Shaping a minibinder against a Dabb family protein

A helical surface that mixes charged side chains with small nonpolar patches poses an awkward problem: a binder has to cover the greasy parts without burying the charges unpaired. The Dabb family protein from an unclassified Oceanispirochaeta offered such a surface to a 76-residue minibinder. All structures and effects on binding described here came from computational prediction, and none was measured in a laboratory.

Target sequence: MVRHIVLFSFNYPLDSNEVQELNSNFDKLPSLIPEVVKYAAGSNMSPENLEKGYQMCYVLDFKDAKDRDTYLVHPHHKAFVESAKPVLKDVLVFDFVPGEV

Starting binder: SKSFLEKFEEAMKLAEKYSGDEMVKKLMELGFTPRQAELLAALVYIYYMIKGGFKMTEAVRKRAKAIIEEALKELQ

The two are predicted to dock like this:
Amino acid sequence: MVRHIVLFSFNYPLDSNEVQELNSNFDKLPSLIPEVVKYAAGSNMSPENLEKGYQMCYVLDFKDAKDRDTYLVHPHHKAFVESAKPVLKDVLVFDFVPGEV
Amino acid sequence: SKSFLEKFEEAMKLAEKYSGDEMVKKLMELGFTPRQAELLAALVYIYYMIKGGFKMTEAVRKRAKAIIEEALKELQ
């Protein structure tokens, strides 16, 4: 299993229409791209002030790296990326296999 | 003498494997001009935004309309 973690920082307030629409669009990807096995998303609630400006986190699980790669080049994912570009200030991505060090 | 739809279907097939600048490069290898290749790639993303039920901001909708209008001029 591959876990794909995405953190977004936005050019707009978290409660703006722009961010709400981006999140609505991201939420559609698991149903459009069957390689996505699990999906969770949420805004930061950590009290440590260590989020470094990132406001939303998205976690996607894939069966393996091949399915994660299929997701990354999938036309629906690319369409999401194009729709998100004007809203995104910064993106951090971290992929790992749970239990592997 | 390829129709607009045939050109779009070629771009759709390439989008299964390629994206961004690589997709534009592959379209140019098929004989499209740089601008035609850019327009075809943009049309594919607009198609998948619509097919995926994505909400579009006013800025995205305005850009999508401009791309479609130019494509009708350059690819027919």

The site spanned two stretches of the target, roughly Glu18 to Leu32 and Leu72 to Val87. The binder met them mainly with its third helix and the following loop, where Phe54 reached across both. Each candidate was made from the parent, the best design up to that point, and compared with it. Changed residues always belong to the binder, and the partners they touched belong to the target.

The first candidate combined A15L, Y45K and T57S. Ala15 had grazed Val73 and Pro75, Tyr45 had rested on Lys78 and Glu82, and Thr57 had touched the target's Glu18. Predicted affinity was far lower, and no reliable pose emerged. A lysine at 45 might have paired with Glu82, but it would also have faced the like charge of Lys78, one possible source of trouble.

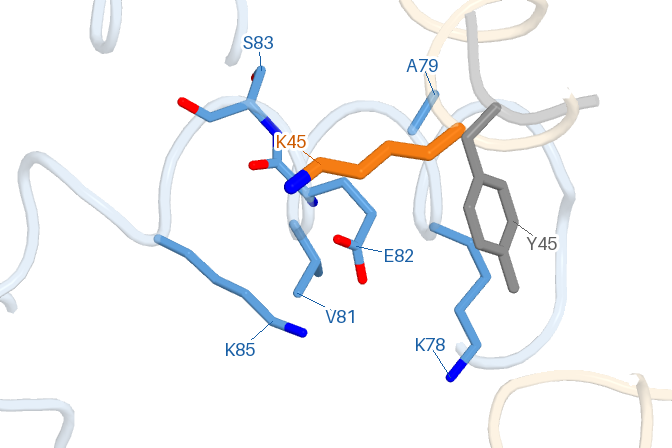
Y45K, laid onto the parent's pose near Lys78 and Glu82, with the old side chain gray, the new one orange and target residues blue. Only one of the repeated predictions is pictured each time, with dashes for its possible hydrogen bonds; the text goes by what most predictions agree on, which may be fewer bonds.

Next came A15S, G52K and G53Y. All three original residues had made only glancing contact: Ala15 with Val73 and Pro75, Gly52 with Lys28, Leu32 and His76, and Gly53 with Lys28. Computed binding dropped steeply, leaving the binder without a convincing placement. Glycines at the end of a helix often permit a turn that other residues resist, so the large replacements may have distorted it or crowded the target.

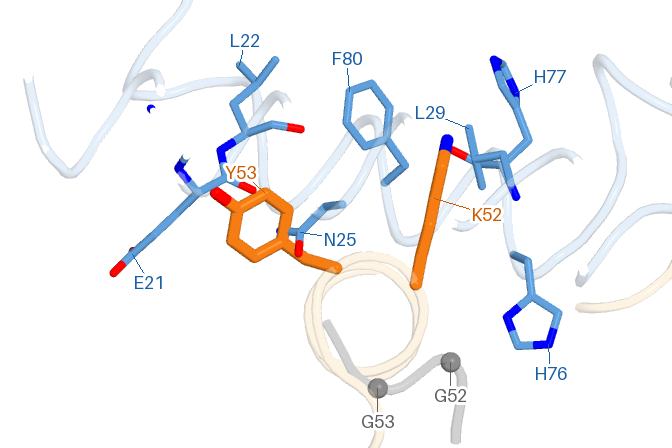
G52K and G53Y, superimposed on the parent's pose near Asn25, Leu29 and His76.

M49R, F54L and M56F were tried together. Met49 had lain across Ala79, Glu82 and Ser83; Phe54 had touched Asn25, Lys28, Leu29, Leu32, Ala79 and Phe80; Met56 had just reached Glu21. The predicted effect was strongly negative, and the pose became uncertain. Arginine would have brought a charge over the small, nonpolar Ala79, though the loss could not be assigned to any one change.

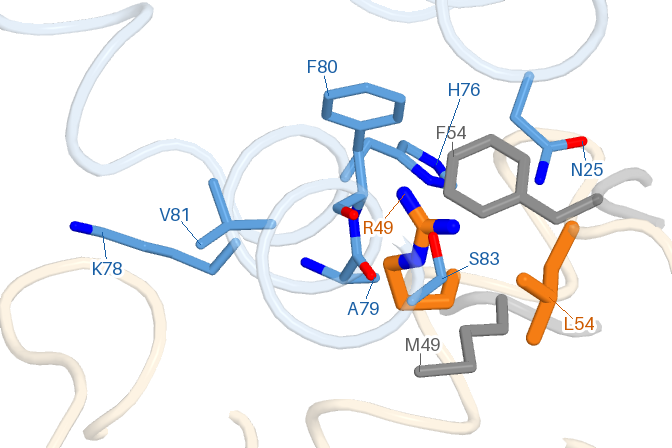
F54L and M49R, placed on the parent's pose beside Asn25, Ala79 and Phe80.

Another candidate carried E16F, S19F and F54T. Glu16 had no steady partner, Ser19 had hydrogen-bonded to Lys78, and Phe54 had bridged the two stretches of the site. Predicted affinity came out much lower, with no trustworthy complex. Threonine was probably too short and polar for the patch around Ala79 and Phe80, and phenylalanine at 19 could not offer serine's hydroxyl.

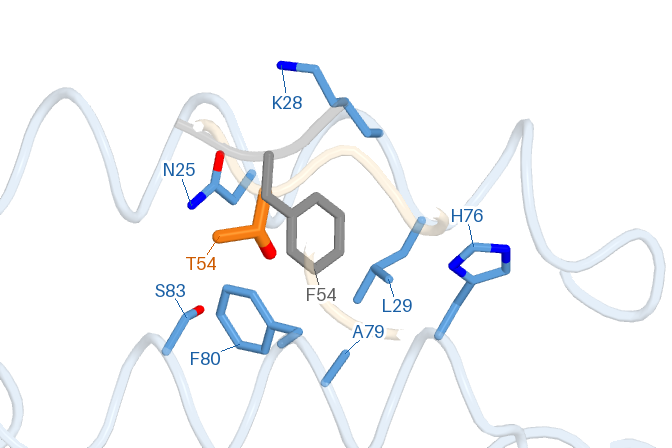
F54T, overlaid on the parent's pose among Asn25, Lys28, Ala79 and Phe80.

S19Q, F32Y and Y45V followed. Ser19 had its hydrogen bond to Lys78, the binder's Phe32 had no regular target contact, and Tyr45 had leaned on Lys78 and Glu82. Computed binding went up, and this candidate became the parent. Gln19 now touched Val73 in place of Lys78, while Tyr32 stayed clear of the target. Val45 kept both of tyrosine's partners and added Ala79. A compact side chain may have let the helices sit closer, although the three changes shared the gain.

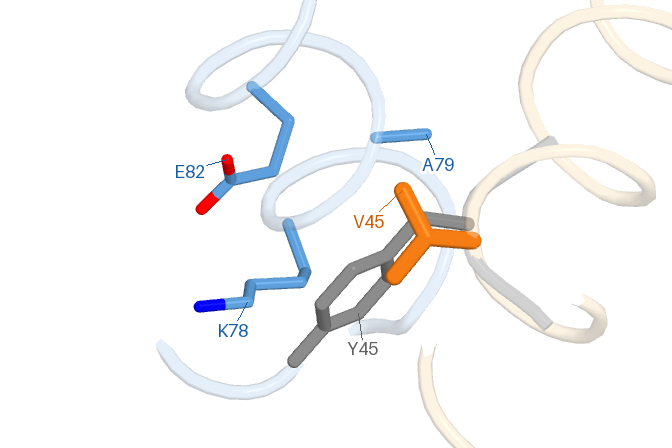
Y45V with the target's Lys78, Ala79 and Glu82.

On that background, M49F was paired with G52K. Met49 had covered Ala79, Glu82 and Ser83, and Gly52 had skimmed Lys28, Leu32 and His76. Predicted affinity fell sharply, and no dependable pose was found. A rigid ring may have fitted less well than flexible methionine, and lysine at 52, present in an earlier loss too, would have put positive charge near Lys28.

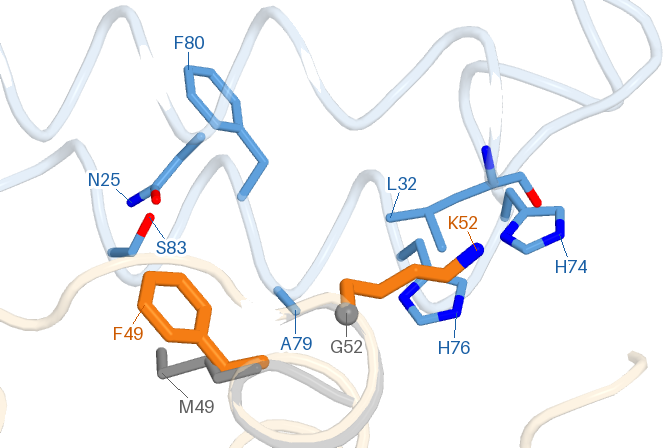
M49F and G52K, laid onto the parent's pose near Leu32, His76, Ala79 and Ser83.

The next pair was A15P and Y48M. Ala15 had brushed Pro75, while Tyr48 had packed against Pro75 and His76, with a backbone hydrogen bond to the latter. The predicted effect was negative. Met48 kept both packing partners but lacked the hydrogen bond, Pro15 made no steady contact, and the binder's Glu16 now met Pro75. Methionine offers less flat surface than tyrosine for those two rings, and proline may have disturbed the first helix.

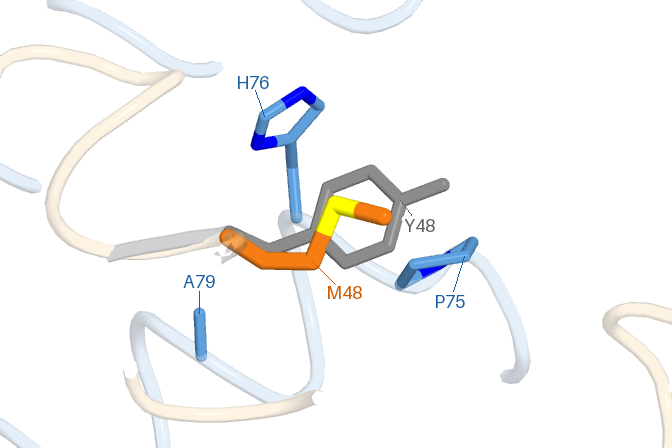
Y48M against Pro75, His76 and Ala79.

F54A and K55F altered adjacent loop positions. Phe54 had contacted Asn25, Lys28, Leu32, Ala79 and Phe80, and Lys55 had lain against Glu21 with a backbone hydrogen bond to Asn25. Computed binding went down a long way, and the docking was unreliable. Alanine would have left much of the ring's space empty, while phenylalanine removed a positive charge beside Glu21.

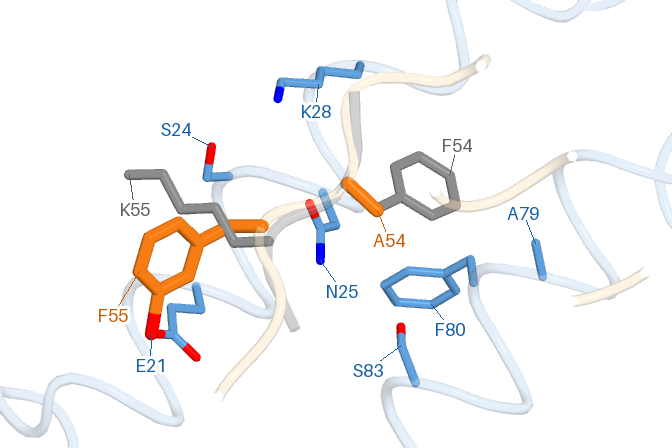
F54A and K55F with Glu21, Asn25, Ala79 and Phe80.

Then F54L returned, this time with M56L. Phe54 had reached from Asn25, Lys28 and Leu32 over to Ala79 and Phe80, whereas Met56 had scarcely met Glu21. Predicted affinity was higher, and both changes were carried forward. Leu54 packed only on Asn25 and Ala79, and Leu56 lightly touched Glu21 and Ser83. Gly53 gained a backbone hydrogen bond to Lys28, while Tyr48 lost its bond to His76. The smaller leucine may have allowed the loop to settle differently. Its earlier loss alongside M49R and M56F thus probably reflected those companions or the different parent.

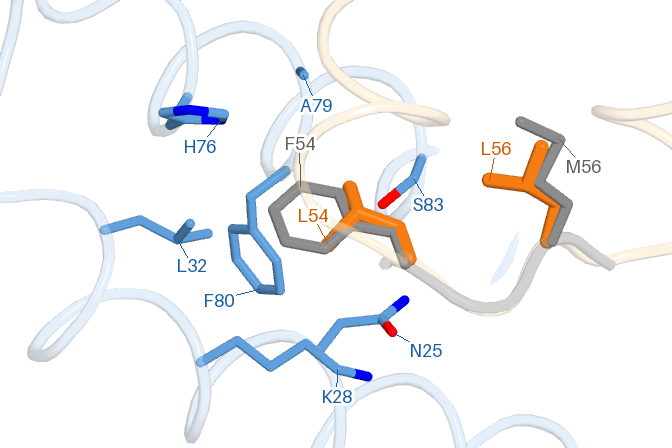
F54L and M56L near Asn25, Lys28, Ala79 and Ser83.

M49L, L54F and L56F were applied to this new parent. Met49 had touched Ala79, Glu82 and Ser83, Leu54 had touched Asn25 and Ala79, and Leu56 had grazed Glu21 and Ser83. The predicted effect was heavily negative. Leu49 missed Glu82, Phe56 only brushed Glu21, and Phe54 met Asn25, Lys28, Leu32 and Phe80. Backbone hydrogen bonds formed from the binder's Tyr18 to Lys78 and from Tyr48 to His76, but Gly53 lost its bond to Lys28. Val45 traded Lys78 for Ala79, and Val60 left Pro86. The binder seemed to have shifted, and broader contact at 54 did not compensate.

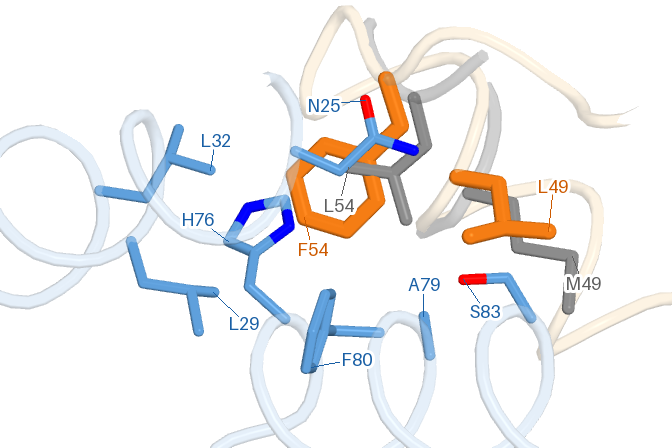
L54F and M49L among Asn25, Leu32, Ala79, Phe80 and Ser83.

One candidate joined M49S to V60D. Met49 had spanned Ala79, Glu82 and Ser83, and Val60, on the fourth helix, had rested on Ser83 and Pro86. Predicted affinity was far lower, with no settled binding mode. Both changes replaced nonpolar surface with polar groups, which probably left the Ala79 patch uncovered and set a charge against Pro86.

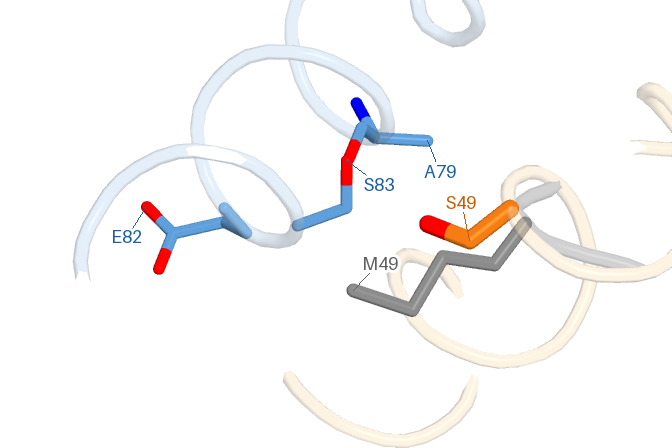
M49S, superimposed on the parent's pose by Ala79, Glu82 and Ser83.

V45M and K55S came next. Val45 had packed on Lys78 and Glu82, and Lys55 had met Glu21 and, through a backbone hydrogen bond, Asn25. Computed binding fell substantially. Yet both new residues retained those contacts, the binder's Ala15 and Tyr18 gained backbone hydrogen bonds to Lys78, and only Val60's contact with Pro86 disappeared. The contacts hardly explained so large a drop, though losing the charge near Glu21 may have contributed.

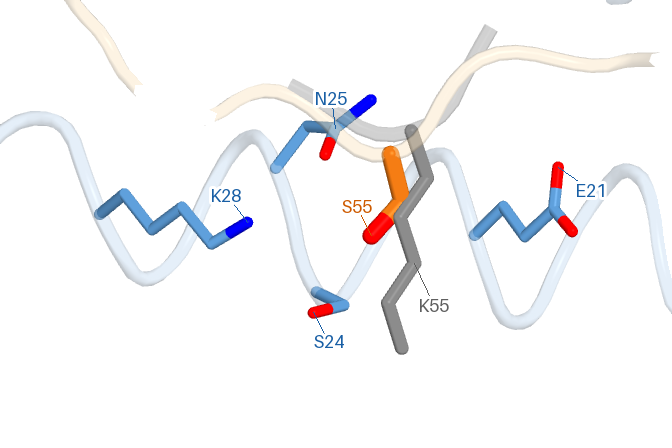
K55S beside Glu21, Ser24, Asn25 and Lys28.

L54F was also tried with K55P. Leu54 had sat against Asn25 and Ala79, and Lys55 against Glu21 and Asn25. The predicted effect was severely negative, and the complex could not be placed with confidence. Proline lacks an amide hydrogen and restricts the backbone, so it may have broken the hydrogen bond to Asn25 or bent the loop.

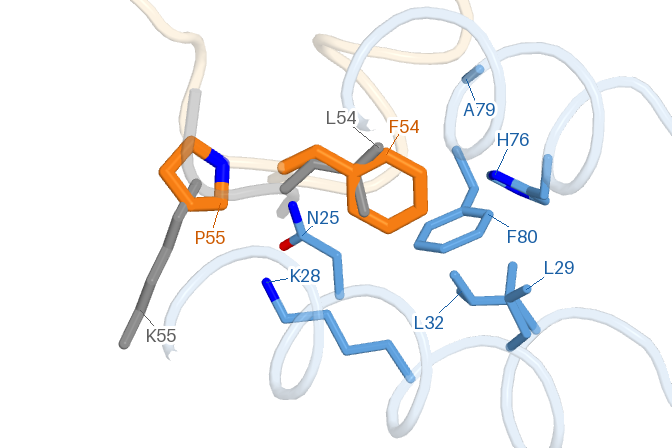
L54F and K55P near Asn25, Lys28, Leu32 and Phe80.

Y48L and G53D changed the tyrosine lying on Pro75 and His76 and the glycine whose backbone bonded to Lys28. Computed binding went down markedly, without a credible pose. Aspartate could in principle have paired with Lys28, but the turn may have needed glycine's freedom, and leucine gave up the aromatic face at 48.

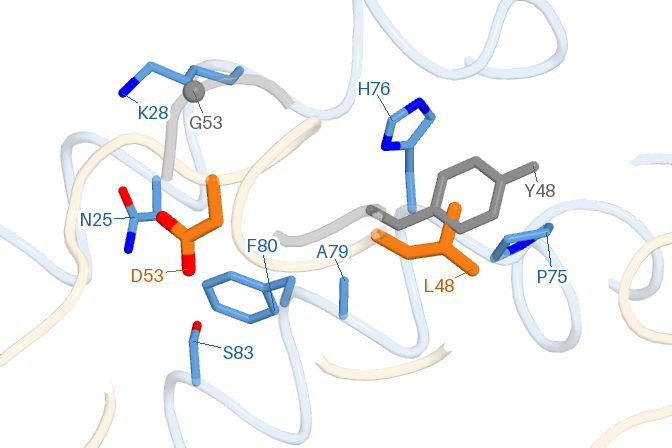
Y48L and G53D, overlaid on the parent's pose by Lys28, Pro75 and His76.

V45F, Y48I and L54M were all swaps for nonpolar side chains. Val45 had contacted Lys78 and Glu82, Tyr48 had contacted Pro75 and His76, and Leu54 had contacted Asn25 and Ala79. Predicted affinity ended up much lower, and the placement was doubtful. Greasiness alone was apparently insufficient, and the shape of at least one replacement probably fitted poorly.

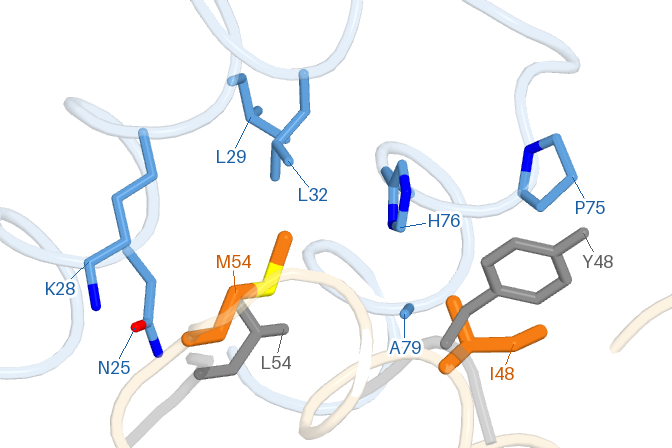
L54M and Y48I with Asn25, Pro75, His76 and Ala79.

G53Q, L54I and K55I rewrote the middle of the loop. Gly53 had hydrogen-bonded to Lys28, Leu54 had packed on Asn25 and Ala79, and Lys55 had engaged Glu21 and Asn25. The predicted effect was large and negative, with no stable docking. Losing glycine and adding adjacent beta-branched residues may have stiffened the loop in an unsuitable shape.

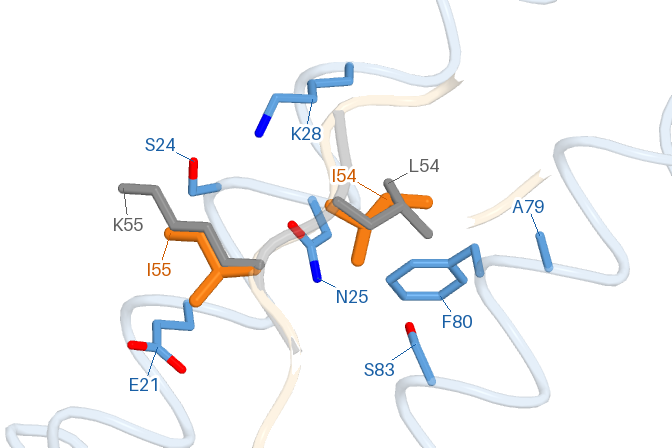
L54I and K55I, placed on the parent's pose near Glu21, Asn25 and Ala79.

G53Y, L54W and V60Q were combined in another candidate. Gly53 had bonded to Lys28, Leu54 had touched Asn25 and Ala79, and Val60 had touched Ser83 and Pro86. Computed binding dropped far below the parent's, and no reliable pose appeared. Neighbouring aromatic rings probably overfilled the space at the loop, while glutamine made the contact with Pro86 more polar.

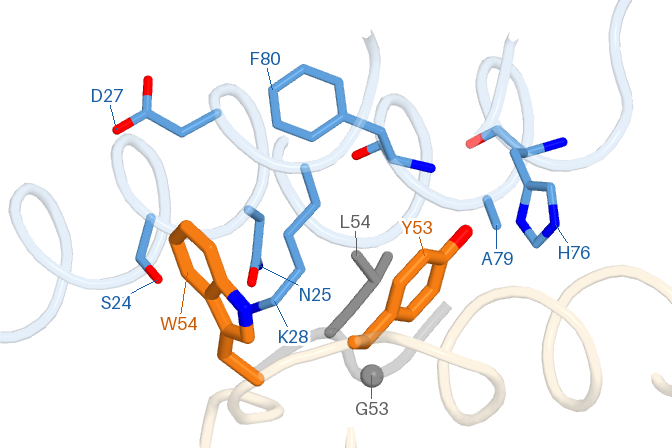
L54W and G53Y, laid onto the parent's pose among Asn25, Lys28, His76 and Phe80.

The best design overall carried S19Q, F32Y, Y45V, F54L and M56L. Its predicted affinity was far higher than that of the starting binder, and its interface was modelled with confidence.

Final binder: SKSFLEKFEEAMKLAEKYQGDEMVKKLMELGYTPRQAELLAALVVIYYMIKGGLKLTEAVRKRAKAIIEEALKELQ

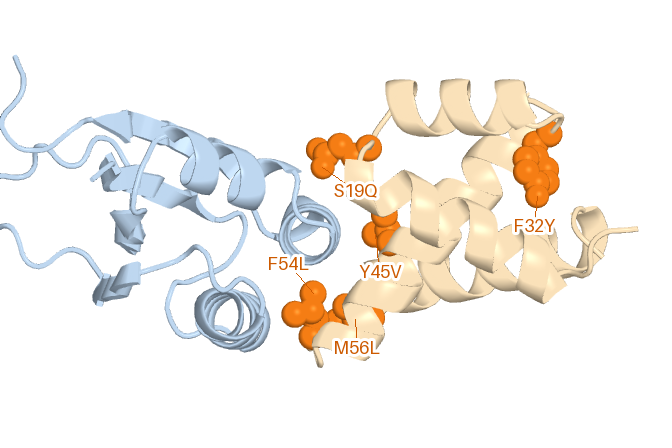
The whole final complex, with the target pale blue, the binder pale orange and side chains that differ from the start as orange spheres.

Because changes always came in groups, the preferences at individual positions remained inferences. Along the third helix, the predictions favored compact valine at 45 against Lys78 and Glu82, aromatic tyrosine at 48 on Pro75 and His76, and flexible, nonpolar methionine at 49 across Ala79, Glu82 and Ser83. Lys51, never varied, also touched His76. At the edges, Gln19 met Val73, and a small hydrophobic residue at 60 covered Ser83 and Pro86.

In the loop, the predictions favored glycines at 52 and 53, the latter bonded through its backbone to Lys28; leucine at 54 on Asn25 and Ala79, together with leucine at 56; and lysine at 55 beside Glu21, with its backbone bond to Asn25. They disfavored candidates that put large or charged residues on the glycines, polar groups at 49 or 60, very small or very bulky side chains at 54, or uncharged residues at 55. What this target appeared to want was closely fitted, moderately sized side chains and a loop free to turn.